Antibody substitutions at a helical site on a Rhodopseudomonas toxin

This site poses a mixed chemical problem: charged side chains lie among aromatic and aliphatic ones, so a binder must cover nonpolar surface while compensating any charges it takes out of water. The target is a Rhodopseudomonas toxin, possibly one domain of it, and the binder is an antibody Fv.

Target sequence: MAHNRRISPKARVDLDAIWSFIAADSEKAADAMIEQITAAFAMLTDNPNAGRLRPEISAAVRSFPVKRYLIFYVAEASGIKIIRVLHGRQDRSRQDLAP

Starting design: VH: EVQLVESGGGLVKPGGSLRLSCAASGFTFSKYAMHWVRQTPEKRLEWVATISNLGSTTYFPDSVKGRFTISRDNAKNSLYLQMNSLRAEDTAVYYCARELYGSSGWSAAILDVWGQGTTVTVSS VL: DIVMTQTPLSLSVTPGQPASISCKSSQRVLDPIEAEILNWYLQKPGQSPQLLIYYVPVRFSGVPDRFSGSGSGTDFTLKISRVEAEDVGVYYCMQSSETPLTFGGGTKVEIK

Structure prediction before any mutation:
């Protein structure tokens, strides 16, 4: 099986919120930020161990920073699954990731 | 309360023009991409136009491209659809709709608020 | 263009019984980051459409949990676990993964 990337519906909602927040001031800047975050998805698919393990959330979850955002993901047998994308300030609420 | 109210519908002959308006209230209009969606007499829903929150980008299906123009005036909380060269198949109820999260560059076109619609009839 | 095909065209349900509506797309409904963009709307009699579900299973705010969306690839399903009188209307699926944005033909749900 080729390396695959899956994106949780909640992560897709996170990206919508990020885009909307930035686009209030600049649609071009919002597009650029989404492009950087999604380029990191491609890199993590090829390098699933690049992110830092986050055992305080769950045994399998890793995080990877892009500017002020954190990508939370897990490695799967055939690729990765993107769980959430949160602003670093929102990291204090990551209890939602490890119920 | 979030509200969208369409106006400007009516009866027009083929080849004619109409301008539809949509008045928005209860939210910060300039933060939202807006759409026009029409419902045919057969009750099919068809997407008609999209405009980004600041008005910089527009999208149309081939069926109306070149004939319809979408615009917005954020100072007046208003969305417009200029329809030219109208055809019988353009007969429909026209809804304006607000996109839930975003706008043109990153649009999923999730339409969380719809107006009540305005009827356009194109007939000889 | 992505063609969205709904079945059945209409469905009569005894109150309290489940209902299931199928939506099939002519191709996968993936956006550029491979998220599935499949949404559901309800149009009650005499009303404009209202959002029920988006991104396949995400319920919109205020939508009762008896509504659930599922599926992947080209096959998607909306289920109502116990149909109530207020659920009557026409249900539409929609893909917004690529332009032109396209809707299914609708499924009319009635109480018998």
């Amino acid at each position: 099986m080729a390396h695959n990337r899956r994106i949780s519906p909640k992560a897709r909602v996170d990206l919508d919120a990020i885009w909307s927040f930035i686009a209030a001031d600049s649609e071009k800047a919002a597009d650029a930020m989404i492009e950087q975050i999604t380029a990191a998805f491609a890199m993590l698919t090829d390098n699933p161990n690049a992110g830092r393990l986050r055992p305080e959330i769950s045994a399998a979850v890793r995080s990877f920073p892009v500017k002020r955002y954190l990508i939370f993901y897990v490695a799967e047998a055939s690729g990765i699954k993107i769980i959430r994308v949160l602003h670093g300030r929102q990291d204090r609420s990551r209890q939602d990731l490890a119920p | 309360e979030v509200q969208l109210v369409e106006s400007g519908g009516g009866l027009v002959k083929p080849g004619g023009s109409l301008r539809l308006s949509c008045a928005a209230s209860g939210f910060t209009f300039s933060k939202y991409a807006m759409h026009w969606v029409r419902q045919t007499p057969e009750k099919r829903l068809e997407w008609v136009a999209t405009i980004s929150n600041l008005g910089s980008t527009t999208y149309f299906p081939d069926s109306v491209k070149g004939r319809f123009t979408i615009s917005r005036d954020n100072a007046k909380n208003s969305l417009y659809l200029q329809m030219n060269s109208l055809r019988a198949e353009d007969t429909a109820v026209y809804y304006c709709a607000r996109e839930l999260y975003g706008s043109s560059g990153w649009s999923a076109a999730i339409l969380d608020v719809w107006g009540q619609g305005t009827t356009v009839t194109v007939s000889s | 263009d992505i063609v969205m095909t709904q079945t059945p065209l209409s469905l009569s349900v005894t109150p309290g019984q489940p209902a299931s509506i199928s939506c099939k797309s002519s191709q996968r409904v993936l956006d550029p980051i491979e998220a599935e963009i499949l949404n559901w709307y309800l149009q009650k009699p005499g009303q404009s459409p209202q959002l029920l579900i988006y991104y396949v299973p995400v319920r919109f705010s205020g939508v009762p949990d008896r509504f659930s969306g599922s599926g992947s690839g080209t096959d998607f399903t909306l289920k109502i676990s116990r149909v109530e009188a207020e659920d009557v209307g026409v249900y539409y699926c929609m893909q917004s993964s690529e332009t032109p944005l396209t809707f299914g033909g609708g499924t009319k749900v009635e109480i018998k």

Numbering runs sequentially along each chain rather than by an antibody convention. All structures and binding outcomes here are computational estimates, and none has been measured. Each round alters the running best, initially the starting design, and is compared with it.

Round 1. Problem: What does light-chain D31W/E34Q do in CDR-L1? Solution: Predicted binding is much weaker. Light-chain D31 forms a salt bridge with target R12, while light-chain E34 only grazes target R5. The variant has no reliable pose. Losing the charge pair is a plausible cause, though neither substitution is tested alone.

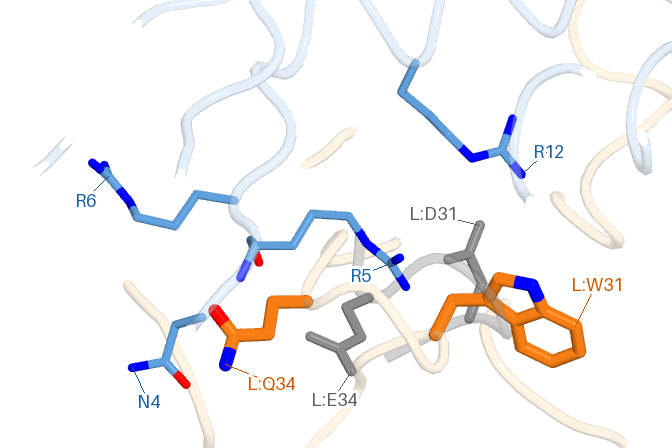
Light-chain D31W/E34Q is overlaid on the earlier pose, with old side chains gray, new ones orange and target N4, R5, R6 and R12 blue. Here and below, any dashes link polar atoms that lie close in one sampled model; only those that persist from model to model count as bonds in the text.

Round 2. Problem: How does heavy-chain Y101R fare in CDR-H3? Solution: Predicted affinity falls sharply. The tyrosine lies against target V13 and D16 and makes a backbone hydrogen bond with target S20. The variant cannot be placed confidently, and a flexible cation may be a poor replacement for the ring's flat surface.

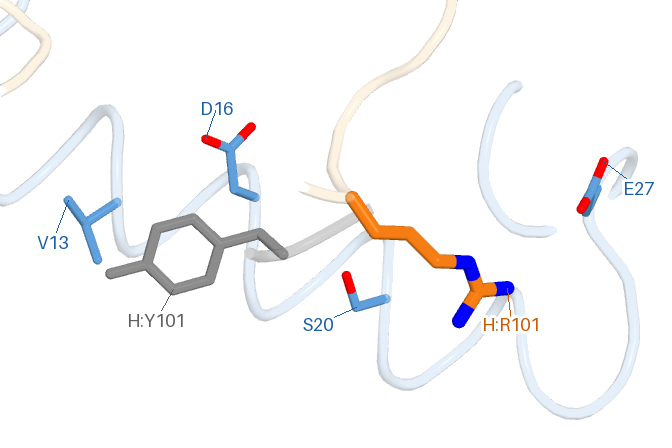
Heavy-chain Y101R is shown with target V13, D16, S20 and E27.

Round 3. Problem: What about heavy-chain Y101L? Solution: Predicted binding is again far weaker, with no dependable pose. Since leucine is nonpolar, hydrophobicity alone seems insufficient beside target V13 and D16; tyrosine's shape or reach may matter.

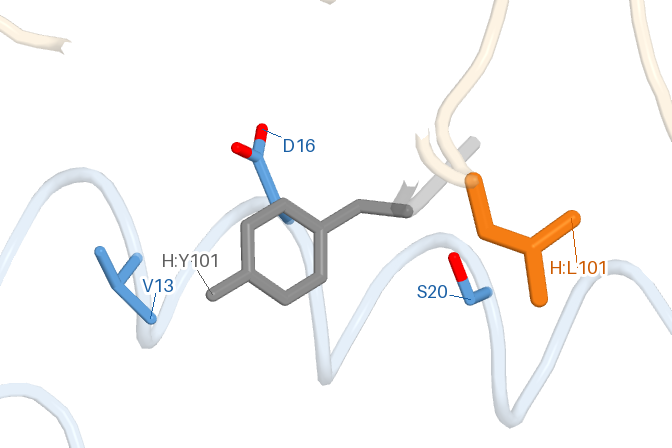
Heavy-chain Y101L is shown with target V13, D16 and S20.

Round 4. Problem: What follows from light-chain Y55R in CDR-L2? Solution: Predicted affinity drops steeply. The tyrosine hydrogen-bonds to target R12 and D16 and rests against both, as well as V13. The new contacts are uncertain, but arginine removes the ring and may repel target R12.

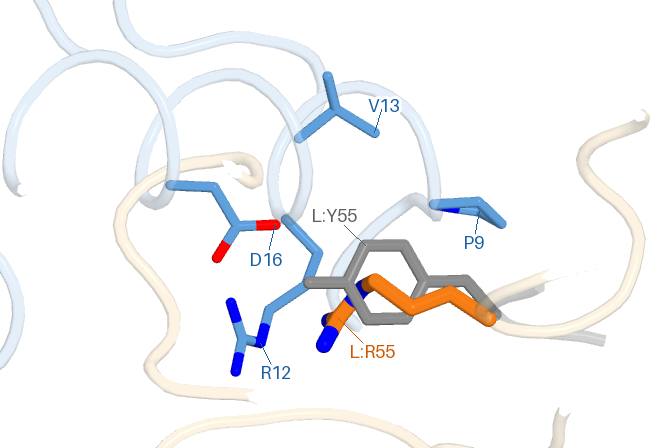
Light-chain Y55R is overlaid on the earlier pose beside target P9, R12, V13 and D16.

Round 5. Problem: How does heavy-chain S52L/Y101R compare? Solution: It is predicted to bind much more weakly, and its placement is unresolved. Heavy-chain S52, in CDR-H2, only brushes target E27. Y101R is damaging by itself in round 2, and S52L does not rescue it.

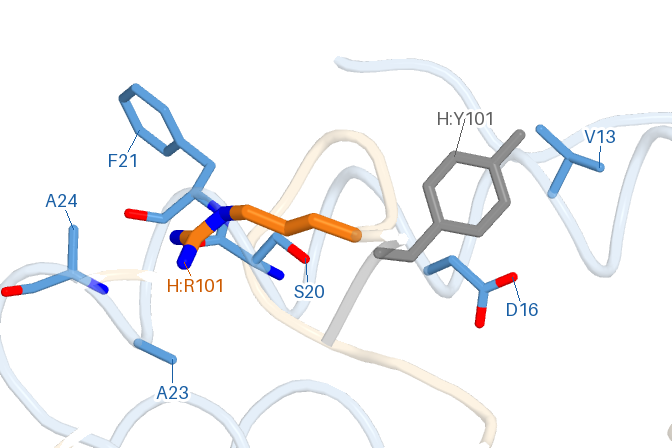
Heavy-chain Y101R is overlaid on the earlier pose beside target V13, D16, S20, F21, A23 and A24.

Round 6. Problem: What does heavy-chain N53D/W106F do? Solution: Predicted affinity falls a long way, without a trustworthy pose. In CDR-H2, N53 skims target A23 and E27. In CDR-H3, W106 nestles among target R12, L15, W19 and I34 and hydrogen-bonds to D16. Aspartate might repel target E27, and phenylalanine lacks the indole's hydrogen-bond donor, but the effects cannot be separated.

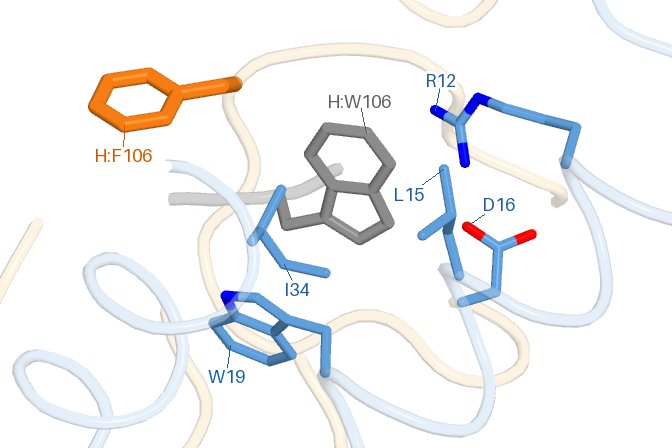
Heavy-chain W106F is overlaid on the earlier pose beside target R12, L15, D16, W19 and I34.

Round 7. Problem: What follows from light-chain E34G? Solution: Predicted binding is much stronger, and this becomes the running best. Glutamate only grazes target R5, and glycine lightly touches R5, R6 and I7. However, neighbouring light-chain I33 gains a backbone hydrogen bond to target R5, while heavy-chain Y101 loses its own to target S20. Glycine's flexibility may let CDR-L1 settle against the target strand.

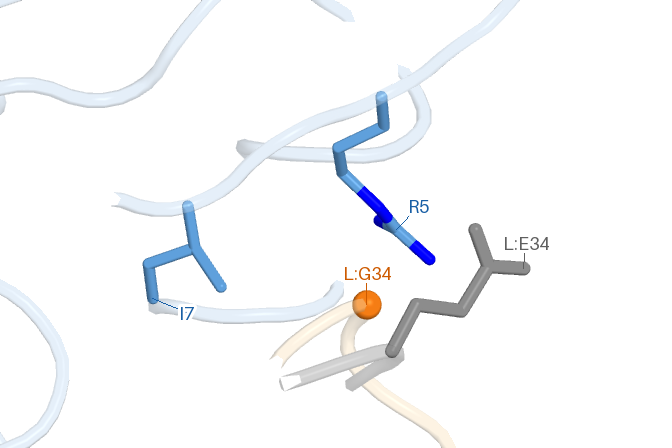
Light-chain E34G is shown with target R5 and I7.

Round 8. Problem: How does heavy-chain S103T fare with light-chain I33Y? Solution: Predicted affinity falls. Threonine, in CDR-H3, keeps serine's contact with target W19. Tyrosine keeps target T38, trades I7 for R12 and loses the backbone bond to R5. Heavy-chain W106 also loses its packing against target L15 and I34 and its bond to D16. The bulkier ring may displace both loops, although threonine could contribute.

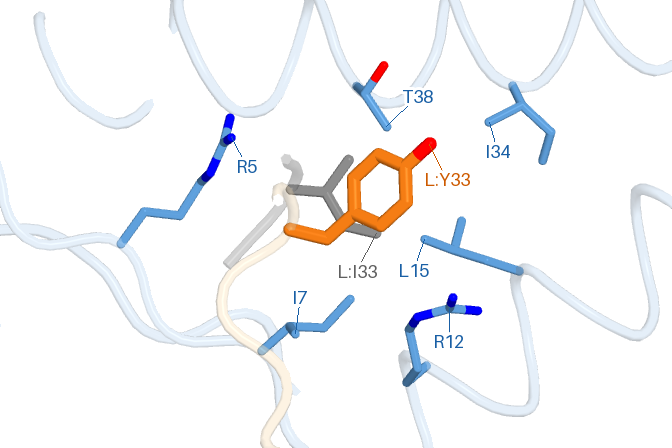
Light-chain I33Y is shown with target R5, I7, R12, L15, I34 and T38.

Round 9. Problem: What does light-chain Y55Q do? Solution: Predicted binding weakens greatly, and no clear pose emerges. Glutamine can form hydrogen bonds, so the result suggests that tyrosine's packing against target R12, V13 and D16 matters too.

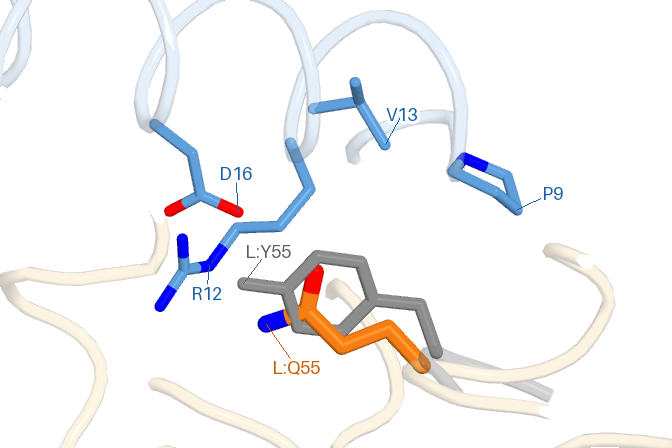
Light-chain Y55Q is overlaid on the earlier pose beside target P9, R12, V13 and D16.

Round 10. Problem: What comes of heavy-chain G105R with light-chain P32S? Solution: Predicted affinity rises, and both carry forward. Where the CDR-H3 glycine merely brushes target D31, arginine forms a salt bridge with target E35. The CDR-L1 serine, like the proline, hardly meets target R5. Heavy-chain W106 exchanges its packing against target R12 and L15 and its bond to D16 for a backbone bond to R12, while light-chain I33 picks up target R12 and L15. The charge pair is a likely contributor, but this round does not isolate it.

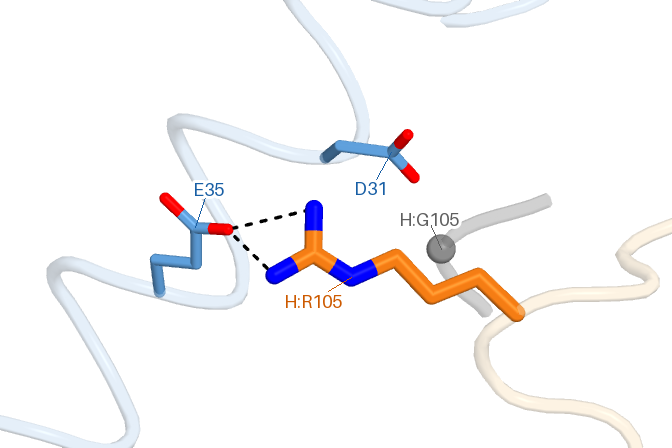
Heavy-chain G105R is shown with target D31 and E35.

Round 11. Problem: How does light-chain Y55I compare? Solution: Predicted binding is weaker. Isoleucine touches target P9 and R12 but gives up both hydrogen bonds and the packing against V13 and D16. Light-chain P57 loses target P9, and rearranged contacts at heavy-chain S52 and N53 do not compensate. A nonpolar side chain appears to do only part of tyrosine's job.

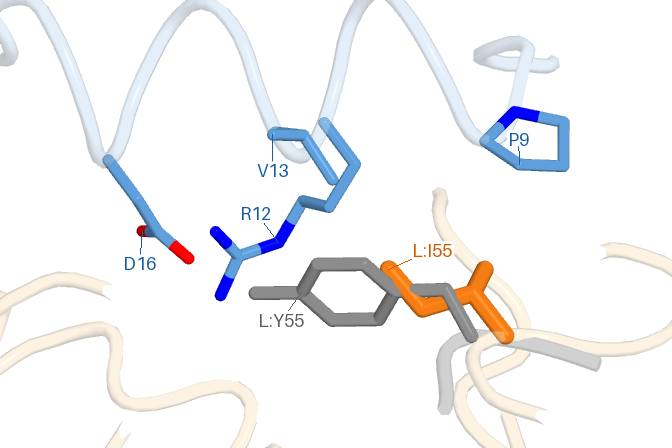
Light-chain Y55I is shown with target P9, R12, V13 and D16.

Round 12. Problem: What does heavy-chain W106F do with light-chain P57S? Solution: Stronger predicted binding makes this the running best. Phenylalanine keeps the backbone bond to target R12 and the contact with I34, but leaves E35. In CDR-L2, serine only skims target P9, which proline rests against. Heavy-chain Y101 shifts from target D16 to W19, heavy-chain S103 gains a hydrogen bond to target D31, and heavy-chain N53 loses one to target E27. Unlike in round 6, tryptophan's bond to target D16 is already gone, which may make the smaller ring acceptable. Neither substitution earns sole credit.

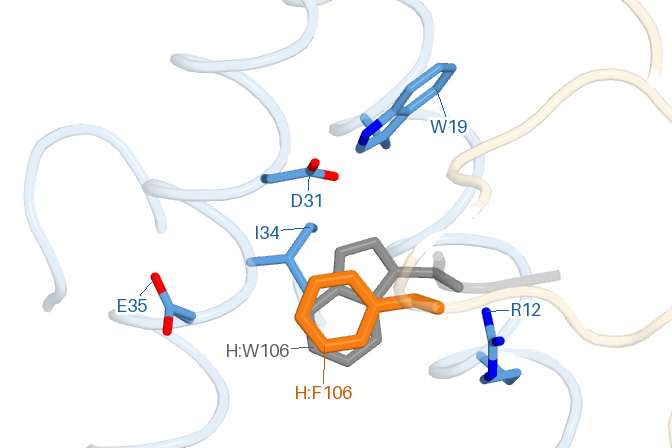
Heavy-chain W106F is shown with target R12, W19, D31, I34 and E35.

Round 13. Problem: What follows from light-chain I33P? Solution: Predicted affinity plunges, leaving the pose uncertain. Isoleucine now contacts target R12, L15, T38 and F41 and holds the backbone bond to R5. Proline has less reach, no amide hydrogen and a restricted backbone, so it could disrupt both roles.

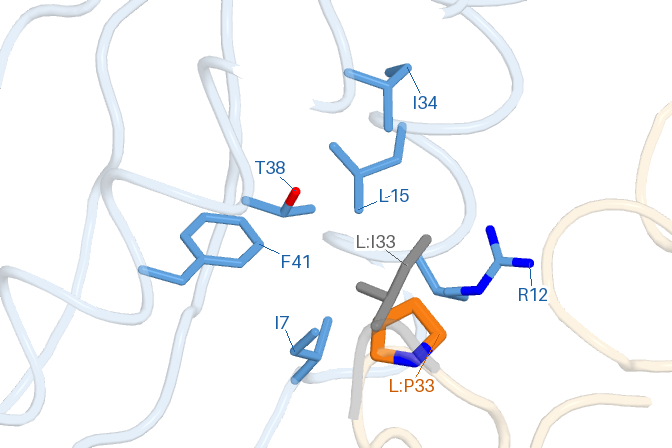
Light-chain I33P is shown with target I7, R12, L15, I34, T38 and F41.

Round 14. Problem: How does heavy-chain S103W fare with light-chain I33L? Solution: The pair weakens predicted binding. Tryptophan loses serine's bond to target D31 and scarcely meets W19. Heavy-chain S104 takes up target W19 as heavy-chain Y101 returns to target D16. Leucine keeps target R12 and T38 but loses L15, F41 and the R5 bond. Added bulk, altered branching or both may be responsible.

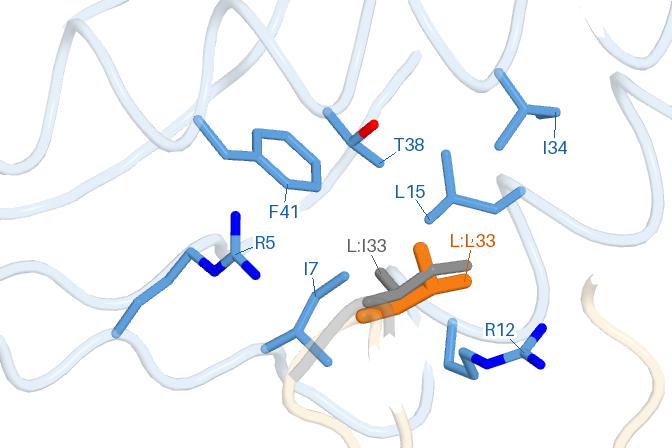
Light-chain I33L is shown with target R5, I7, R12, L15, I34, T38 and F41.

Round 15. Problem: What does light-chain A35S do in CDR-L1? Solution: Predicted affinity falls sharply. Both residues lie against target R12, yet heavy-chain Y101 loses target W19 and heavy-chain S103 loses its bond to target D31. The local contacts do not explain so large an effect.

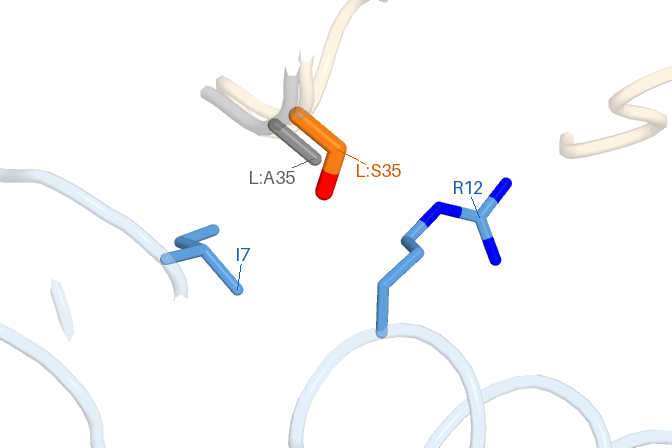
Light-chain A35S is shown with target I7 and R12.

Round 16. Problem: What comes of heavy-chain R105E? Solution: Predicted binding is far weaker, with no reliable placement. Arginine lies along target E35 and pairs with its charge, so glutamate probably turns attraction into repulsion.

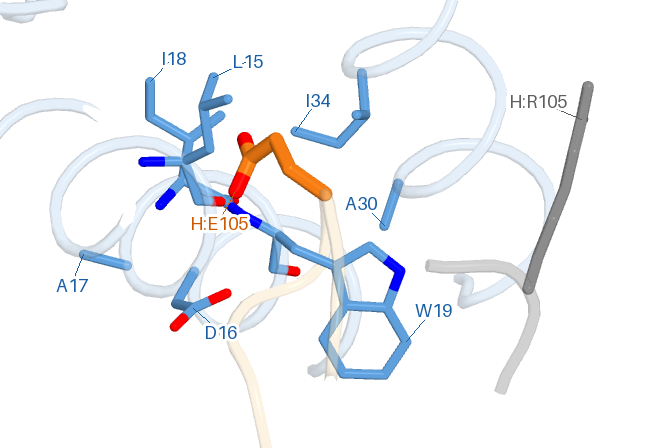
Heavy-chain R105E is overlaid on the earlier pose with target L15, D16, A17, I18, W19, A30 and I34.

The best design overall comes from round 12, carrying heavy-chain G105R/W106F and light-chain P32S/E34G/P57S. Its interface is confidently modelled, and its predicted binding is much stronger than the starting design's.

Final design: VH: EVQLVESGGGLVKPGGSLRLSCAASGFTFSKYAMHWVRQTPEKRLEWVATISNLGSTTYFPDSVKGRFTISRDNAKNSLYLQMNSLRAEDTAVYYCARELYGSSRFSAAILDVWGQGTTVTVSS VL: DIVMTQTPLSLSVTPGQPASISCKSSQRVLDSIGAEILNWYLQKPGQSPQLLIYYVSVRFSGVPDRFSGSGSGTDFTLKISRVEAEDVGVYYCMQSSETPLTFGGGTKVEIK

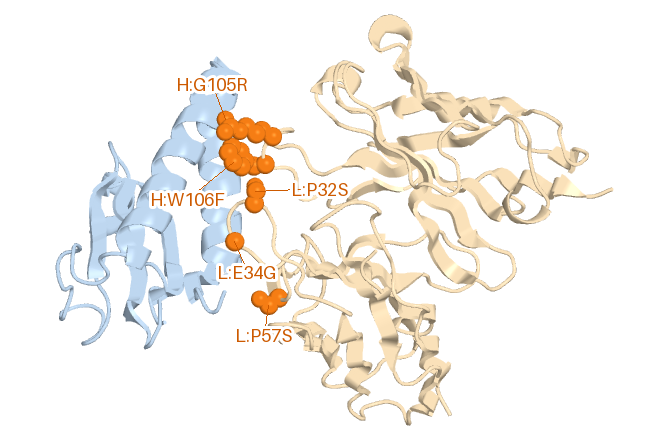
The final complex shows the target in pale blue, the binder in pale orange and side chains that differ from the start as orange spheres.

On the light chain, the predictions favor surrounding target R12 with aspartate at 31, isoleucine at 33, alanine at 35 and tyrosine at 55. The isoleucine also reaches target L15, T38 and F41, and bonds through the backbone to R5 once glycine follows it. The tyrosine supplies both a ring and hydrogen bonds to target R12 and D16.

On the heavy chain, they favor tyrosine at 101 against target W19, a small polar residue at 103 near target D31, arginine at 105 opposite target E35 and an aromatic ring at 106 against target I34. Evidence for heavy-chain 103 and 106 and light-chain 31 comes only from paired substitutions. The predictions argue against replacing either tyrosine, reshaping light-chain I33, adding a hydroxyl at light-chain 35 or placing an acid at heavy-chain 105.